An aspartate ringed by antibody hydrogen bonds was the landmark of this site on the very short patch repair endonuclease from Bifidobacterium. The binder was an Fv, with its heavy chain (HC) and light chain (LC) each numbered sequentially. All structures and binding effects here were predicted from computer models, and none was measured.

Target: MLYALQVAGSQNKTTAEKSSYMEPLLSRLRSRLFRDGFRFRKYDDRYPGPPDIALPKYRIMIFVDPCLWHDRSECKRKAFPPEMLRIWQDAHATQWEETLEDRQRLVDEGWTVLSYWECRFCDNRRREKRLKAFLSDVRRAARLSRQ

Starting Fv: VH: QVQLVQSGAEVKKPGSSVKVSCKASGGTFKNRILSWVRQAPGQGLEWMGWINIKNGSANYAQKFQGRVIITADESSNTAYMELNSLKSEDTAVYYCAKKVSERVERRGRGGREYEMIWGQGTMVTVSS VL: DIVLTQTPLSLPVSLGDQASISCRSSQSLLDFGGNTELHWYLQKPGQSPKLLIYKVSNRASGVPDRFSGSGSGTDFTLKISRVEAEDLGVYFCSQSTSFGITTFGAGTKLELK

Predicted complex (target, then binder):
């Protein structure tokens, strides 16, 4: 399913914005954070990562991650062919390892690092519940940072 | 600081094979991906494939599929490229290359700078 | 395969001139992560290629700020604000797909008039 969505996006004539399916997901998360009262910076390259969303007031860094990296048994979008998954992971392994190192550096510097998997947007019936759960995690982290 | 050191020049007959080595010197392989690129005399660069040196998985350019075998030995920090059924148009300099990154610190913040480390090249001449 | 077309193939200059090199791809290079894996290399005579610019506009380690890259989608440009003798050689653009499939442009030779 993830592979099919990626391929379907590439068939449109205007490919630049439409082939970048992560930006609509990020925009949705940012809008919800804003409505929840959070103010943030996008792609702040002053920090390791850089994070997709930075909440400096609360020392929180948020990453939205491609589901091709997490445990496939937990991912509802299992349609990606195994051989293509291996090739994709090998091609992106360096970047993935670098972001993991950068996130550990953020943790070592006292930041709370939160991750939100792209597949959490796939099920329209569960999308709102998952966003509410994530926002609860963000609010919890924000409360702890103020202590 | 890390250098890629390749095996020496070779002269081969058509129909034979060549195996070029690429060894990391002055460090170990940090990144997993190592690429092979060739350049015929007076010509441009041509990507042949890459390998994940941790798990041995390789991916080849379609042009070389079936003729090239890329392998690695992580314990010796060495990668290999074997090209079979050589023809005169395979006369080229063969390079190994890998991307490396270094964090550049700026007053409690950081970004990454990237560099490509290339081997010195191995001339392979295919002639009768 | 994605084809990269460089223009010009030869660029005669005087030292101190501004130089501009174009790379055009047969299809958009914007990947699904919002990245564009378009890179520029310089190869001096008798040397291995050296990375100048990665991901369109980021200078590699040790590359002077007279080098700049720009572009999006299918059209990309490398500029040198004031050409120095050490800048002479052949410039290549390259791209890598989401699956690591890599192609190169044919090269642009920057040479003295």
């Amino acid at each position: 399913m993830l592979y099919a969505l990626q391929v379907a996006g590439s068939q449109n004539k205007t490919t630049a914005e439409k082939s970048s399916y992560m930006e609509p997901l990020l925009s949705r998360l940012r809008s919800r954070l804003f409505r929840d009262g959070f103010r943030f910076r996008k792609y702040d390259d002053r920090y390791p990562g850089p994070p997709d969303i930075a909440l400096p007031k609360y020392r929180i860094m948020i990453f939205v991650d491609p589901c091709l990296w997490h445990d496939r048994s937990e991912c509802k979008r299992k349609a990606f062919p195994p051989e293509m998954l291996r090739i994709w992971q090998d091609a992106h392994a360096t970047q993935w390892e670098e972001t993991l190192e950068d996130r550990q550096r953020l943790v070592d510097e006292g930041w709370t690092v939160l991750s939100y998997w792209e597949c959490r947007f796939c099920d329209n019936r569960r999308r709102e519940k998952r966003l509410k759960a994530f926002l609860s995690d963000v609010r919890r982290a924000a409360r702890l940072s103020r202590q | 600081q890390v250098q890629l050191v390749q095996s020496g020049a070779e002269v081969k007959k058509p129909g034979s094979s060549v195996k070029v080595s690429c060894k990391a010197s002055g460090g170990t392989f940090k990144n997993r991906i190592l690429s092979w690129v060739r350049q015929a005399p007076g010509q441009g660069l041509e990507w042949m494939g890459w390998i994940n040196i941790k798990n041995g998985s390789a991916n080849y350019a379609q042009k070389f599929q079936g003729r090239v075998i890329i392998t690695a030995d992580e314990s010796s920090n060495t990668a290999y490229m074997e090209l079979n059924s050589l023809k005169s148009e395979d006369t080229a300099v063969y390079y190994c290359a890998k991307k490396v990154s270094e964090r550049v610190e700026r007053r409690g913040r950081g970004g990454r700078e990237y560099e490509m480390i290339w081997g010195q090249g191995t001339m392979v001449t295919v002639s009768s | 395969d994605i084809v990269l077309t460089q223009t010009p193939l030869s660029l005669p200059v005087s030292l101190g001139d501004q130089a501009s090199i174009s790379c055009r791809s047969s299809q958009s290079l914007l990947d699904f992560g919002g990245n564009t894996e378009l890179h520029w290399y310089l190869q001096k005579p008798g040397q291995s290629p050296k990375l100048l610019i990665y991901k369109v506009s980021n200078r590699a380690s040790g590359v002077p700020d007279r080098f700049s890259g720009s572009g999006s989608g299918t059209d990309f440009t490398l500029k040198i604000s004031r050409v120095e003798a050490e800048d002479l050689g052949v410039y290549f653009c390259s791209q890598s797909t989401s699956f690591g499939i890599t192609t190169f442009g044919a090269g642009t030779k920057l040479e003295l008039k």

That aspartate, target D90, bonded to HC N52, N55 and S57 in CDR-H2. CDR-H3 met the acidic run of target E98, E101 and D102, while the LC lay against target W88 and its hydrophobic neighbors. The starting Fv served as the initial lead.

Step 1 was HC N31→G/R112→G. N31, in CDR-H1, had rested on target T94, while R112, in CDR-H3, lay against target E98 and formed salt bridges with E101 and D102. Bearing these substitutions, the binder was predicted to bind less strongly. G31 only grazed T94, G112 held nothing, and the pose shifted. Losing the charge pairing probably hurt, though neither change was tested alone.

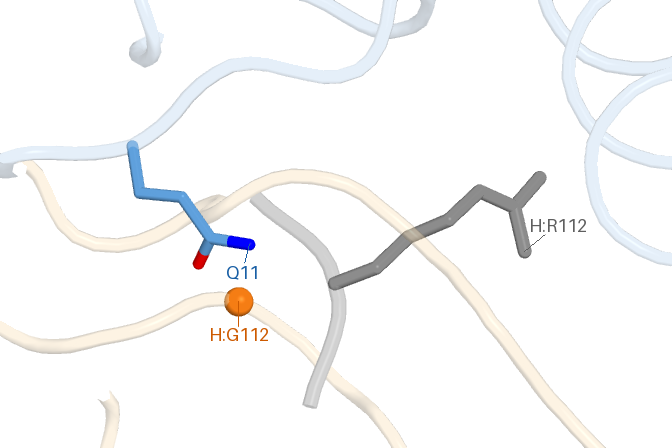
HC R112→G near target Q11, with the old binder laid onto the new pose (old side chain gray, new orange, target blue). Throughout, dashed lines are the polar contacts of just the one model drawn; the description keeps to bonds found in a majority of the models.

Step 2 tried HC N52→H/LC S98→A. N52 had hydrogen-bonded to target D90, and S98, in CDR-L3, had brushed target W88, A91 and H92. The predicted verdict was a setback. In a shifted pose, H52 merely skimmed D90, A93 and E97, and A98 had no stable contact. The bulkier ring perhaps could not reproduce the amide's hydrogen-bond geometry.

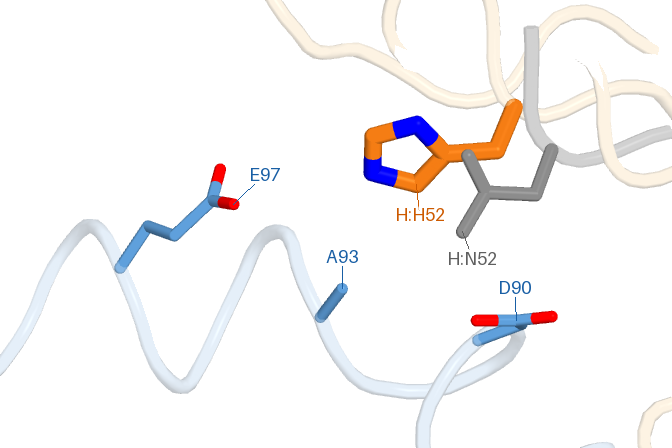
HC N52→H with target D90, A93 and E97.

Step 3 combined HC N55→D/HC R112→S/LC F32→Y. N55 had bonded to target D90, R112 to the acidic run, and F32, in CDR-L1, had leaned on target W88. With these in the binder, predicted affinity fell sharply. No reliable pose emerged, but placing a carboxylate beside D90 while removing a positive charge plausibly made the electrostatics unfavorable.

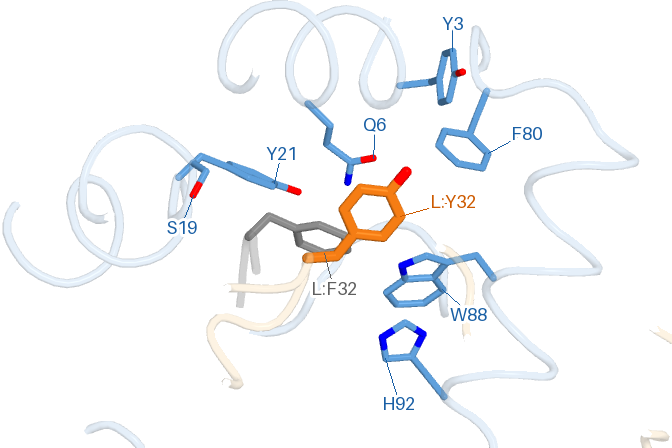
LC F32→Y laid onto the earlier pose, near target Y21, F80, W88 and H92.

Step 4 was HC N59→S/LC S28→T. N59, in CDR-H2, had grazed target I87, and S28, in CDR-L1, had no lasting contact. This variant's modelled interface bound worse. The pose moved, S59 brushed target R86, and T28 stayed free. These faint contacts did not explain the loss.

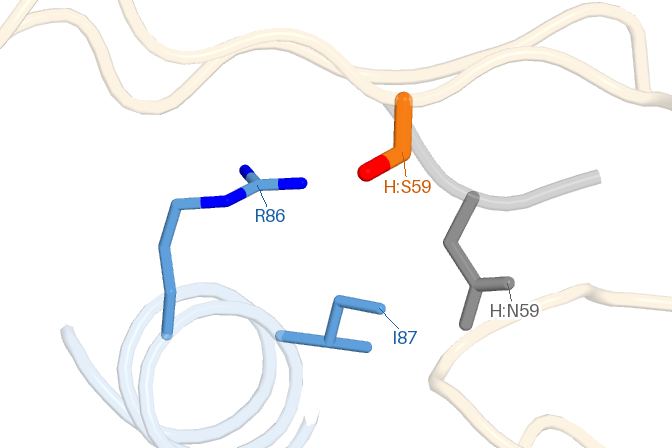
HC N59→S with target R86 and I87.

Step 5 introduced HC I33→D/Y114→I. I33, in CDR-H1, had sat against target D90, and Y114, in CDR-H3, had both packed against and hydrogen-bonded to target E98. The resulting binder was expected to bind less strongly. D33 gained a hydrogen bond to target T94, but I114 lost E98. The new bond apparently could not offset the missing tyrosine, the extra acid near D90, or both.

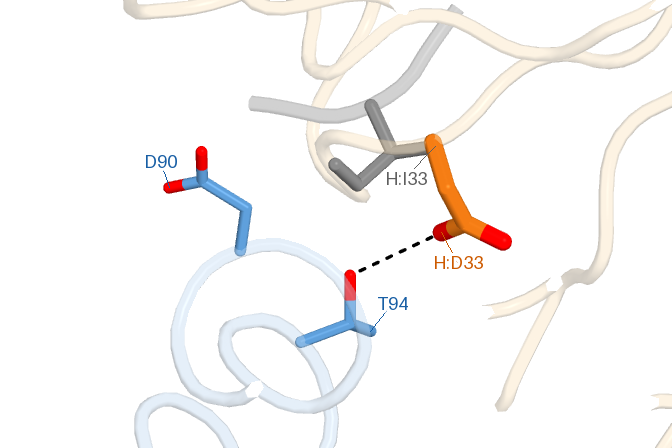
HC I33→D with target D90 and T94.

Step 6 paired HC E105→L/LC G100→Q. E105, in CDR-H3, had formed a salt bridge with target R105, and G100, in CDR-L3, had just reached target A91. In sum, this was a computed setback. Q100 settled against A91, but L105 held nothing, and the hydrogen bond from HC S57 to target D90 disappeared. A little extra packing seemed a poor trade for those polar contacts.

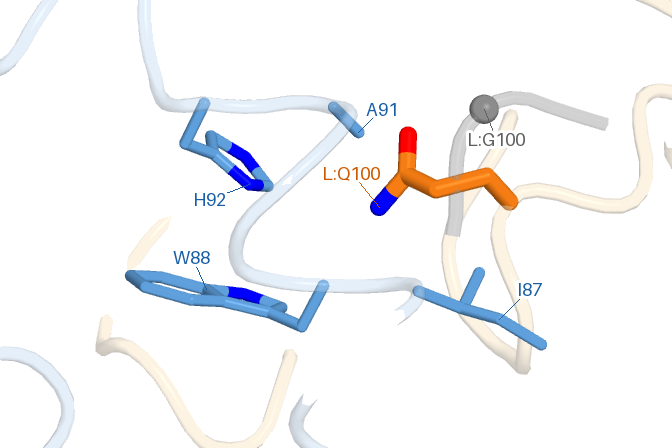
LC G100→Q with target I87, W88, A91 and H92.

Step 7 was HC Y114→G/LC S98→D, replacing the tyrosine on target E98 and the serine that skimmed target W88, A91 and H92. When these went in, predicted affinity dropped steeply. The model found no trustworthy pose. Glycine may have both given up E98 and loosened CDR-H3, although the pair could not be separated.

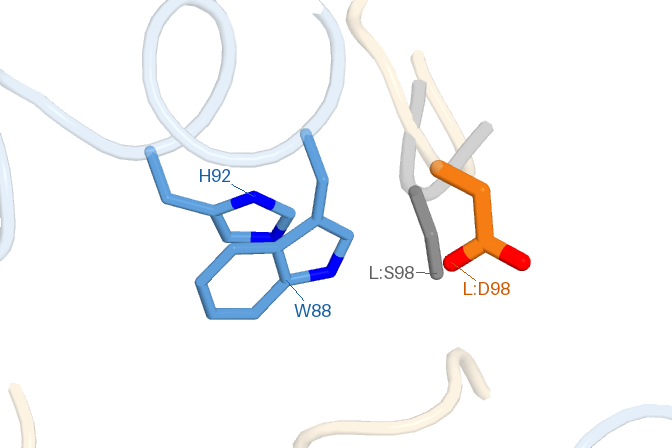
LC S98→D laid onto the earlier pose, beside target W88 and H92.

Step 8 tried LC L30→N/G33→L in CDR-L1, where both old residues had only brushed target S20. For this variant, the interface was predicted to bind better, and it became the current lead. The pose shifted and L33 packed against target W88, while N30 had no steady partner. Covering the indole with a hydrophobic side chain was the likelier source of the gain.

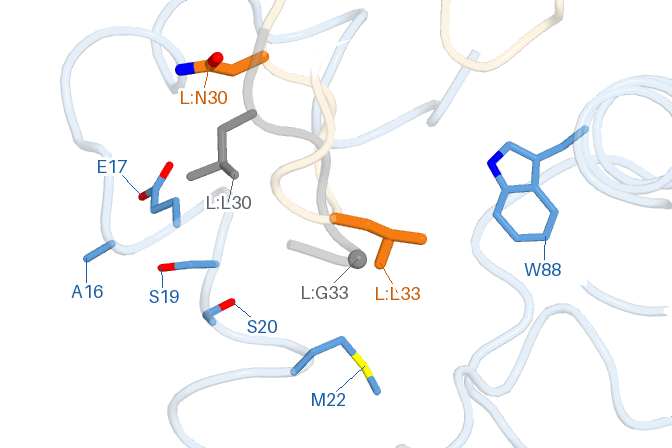
LC L30→N/G33→L with target S19, S20, M22 and W88.

Step 9 made HC G110→Y/LC F32→L. In the current lead, G110, in CDR-H3, grazed target D45, Y47 and P48, and F32 lay on target Y21, L68 and W88. So substituted, the binder was predicted to bind more strongly, and both changes were kept.

In the adjusted pose, Y110 lay along target R46, Y47, P48 and R105, hydrogen-bonding to R105 and, backbone to backbone, to D45. L32 touched L68 and made a main-chain bond with Y21, while HC R109 gained a salt bridge to target D45. The tyrosine probably filled space that glycine had left empty, and leucine may have let CDR-L1 sit closer.

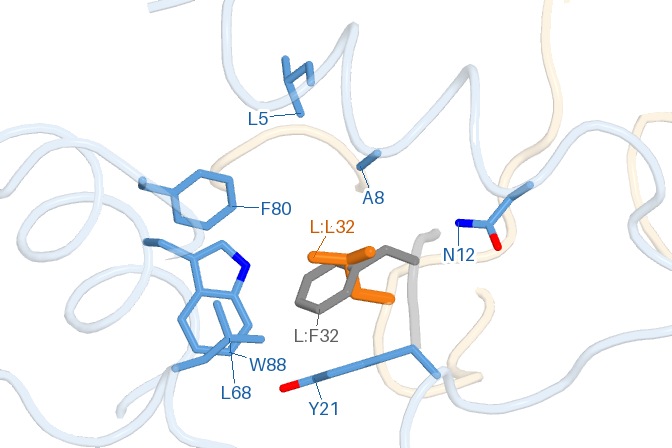
LC F32→L with target L5, Y21, L68, F80 and W88.

Step 10 was HC W50→Q/Y114→A. W50, in CDR-H2, had covered target D90 and A91, and Y114 still held target E98. The prediction was a major setback. Neither replacement kept a contact, the pose slid, and HC N55 and S57 let go of D90. The two rings likely braced the surrounding hydrogen bonds as well as burying surface.

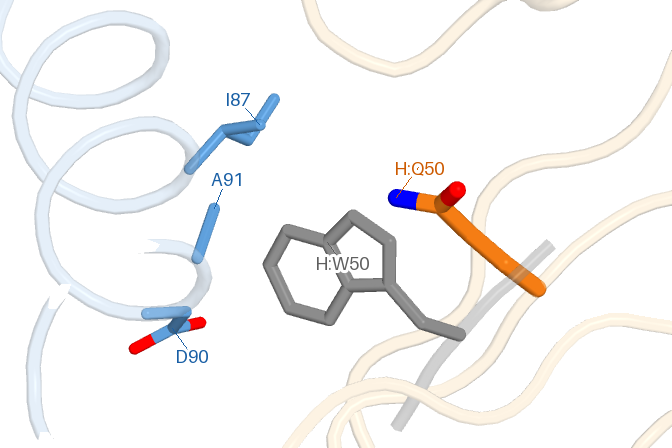
HC W50→Q with target I87, D90 and A91.

Step 11 tested LC L33→Y/S98→Y. L33 had nestled among target Y21, P66, L68, W69 and W88, while S98 had no regular contact. With both tyrosines in place, computed affinity fell. Y33 retained only P66 and W88, Y98 found no partner, and LC L32 lost its backbone bond to target Y21. A long, flat ring seemed to suit this hollow less well than a branched aliphatic group.

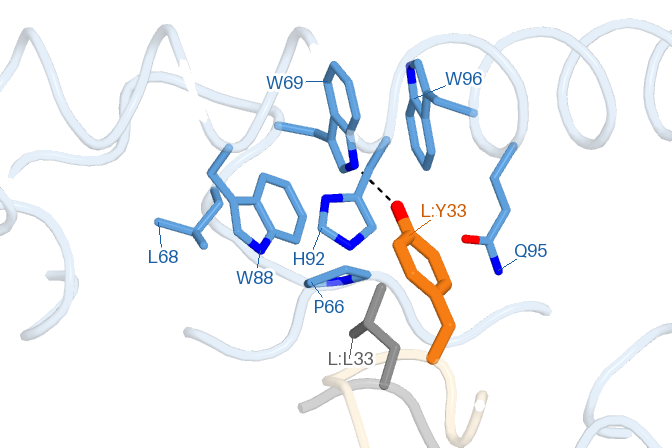
LC L33→Y with target P66, L68, W69 and W88.

Step 12 combined HC I33→L/HC R103→L/LC S98→D. I33 had lightly touched target D90, and S98 was unengaged. R103, in CDR-H3, had paired with target D102 but also pressed against the like-charged target R105. The variant's interface was predicted to bind better, making it the current lead.

HC L33 packed on target A91, L103 lay against P48, D102 and R105, and D98 met W88 and formed a backbone hydrogen bond to H92. Relieving the arginine repulsion may have been worth the lost salt bridge, though the credit could not be divided. Since D98 was tolerated here, suspicion for step 7 fell more on HC Y114→G.

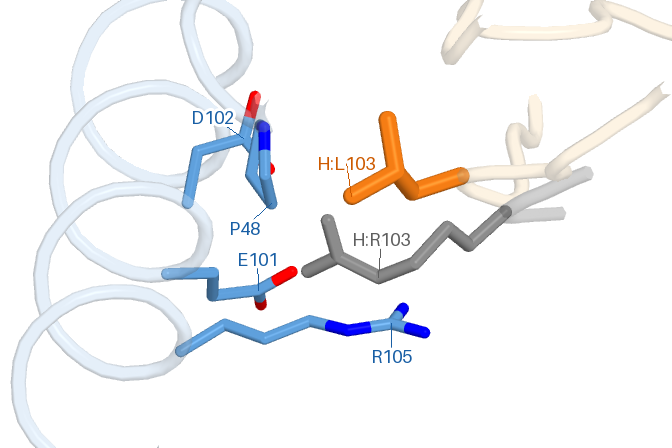
HC R103→L with target P48, E101, D102 and R105.

Step 13 was HC Y110→W/LC L33→V. Y110 had lined the target loop from D45 to P48, and L33 now touched target W69 and W88. Bearing these, the binder had about the same predicted strength, and the current lead stayed. W110 kept the loop contacts, adding a bond to the R46 backbone and packing on R105, while V33 held only W88. Either both were tolerated or a gain cancelled a loss.

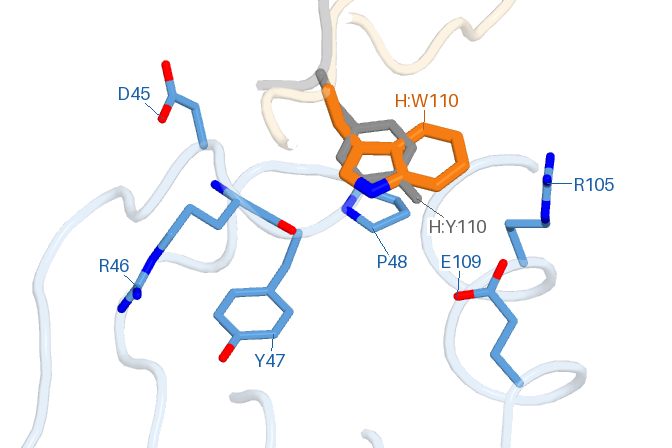
HC Y110→W with target D45, R46, Y47, P48 and R105.

Step 14 introduced HC S101→K/LC L32→E. S101, in CDR-H3, had hydrogen-bonded to target E98, and L32 had packed against target L5 and F80 while bonding to the Y21 backbone. Overall, this was a severe predicted setback. No dependable pose was found. Glutamate was probably costly in such hydrophobic surroundings, and lysine, despite its complementary charge, may have been too long for the serine's place.

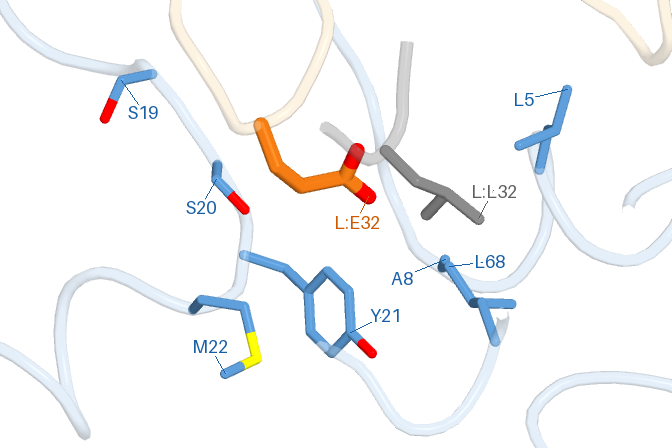
LC L32→E laid onto the earlier pose, near target L5, A8, Y21 and L68.

Step 15 tried LC S28→K/N30→Y. S28 had no steady contact, and N30 had come to rest on target K18. With these substitutions, predicted affinity roughly held, and the current lead was retained. Y30 also lay on K18 and K28 stayed free, though LC D98 lost its bond to target H92. Both positions appeared peripheral.

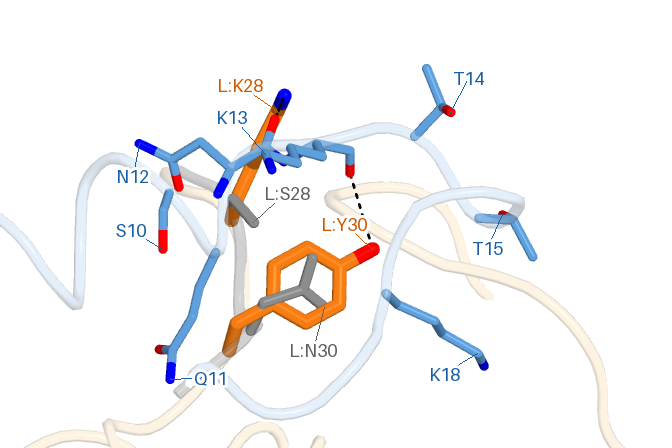
LC S28→K/N30→Y near target N12, K13, T14 and K18.

The best design overall came from step 12 and carried HC I33→L/R103→L/G110→Y with LC L30→N/F32→L/G33→L/S98→D. It had a confidently modelled interface and was predicted to bind far better than the start.

Final Fv: VH: QVQLVQSGAEVKKPGSSVKVSCKASGGTFKNRLLSWVRQAPGQGLEWMGWINIKNGSANYAQKFQGRVIITADESSNTAYMELNSLKSEDTAVYYCAKKVSELVERRGRYGREYEMIWGQGTMVTVSS VL: DIVLTQTPLSLPVSLGDQASISCRSSQSLNDLLGNTELHWYLQKPGQSPKLLIYKVSNRASGVPDRFSGSGSGTDFTLKISRVEAEDLGVYFCSQSTDFGITTFGAGTKLELK

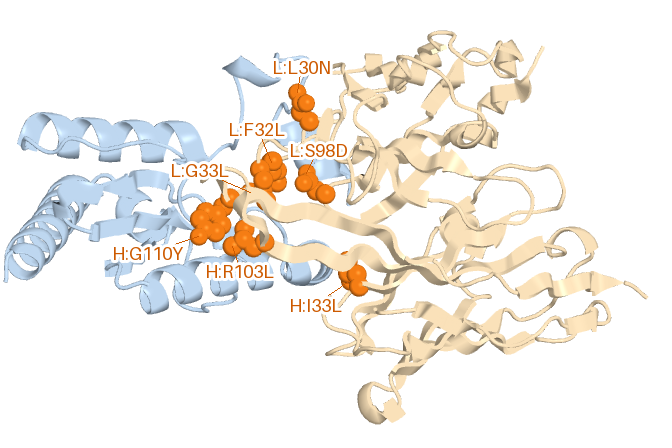
The final complex, with the target pale blue, the binder pale orange and side chains that differ from the start as orange spheres.

With the caveat that substitutions always came in groups, the predictions favored a different chemistry for each part of this target. Around D90, they favored neutral hydrogen-bond donors at HC N52, N55 and S57, with HC W50 and L33 packing alongside. The acidic run of E98, E101 and D102 was best served by HC S101, R112 and Y114. The D45 to P48 loop suited a large aromatic at HC 110 and an uncharged leucine at HC 103, next to target R105. The hydrophobic area around target W88, W69 and F80 suited aliphatic side chains at LC 32 and 33, beside the unchanged LC F99.

The variants predicted to bind worse suggested what to avoid: removing HC W50, R112 or Y114, placing acids near target D90 or at LC 32, lengthening HC S101, and putting tyrosine at LC 32 or 33.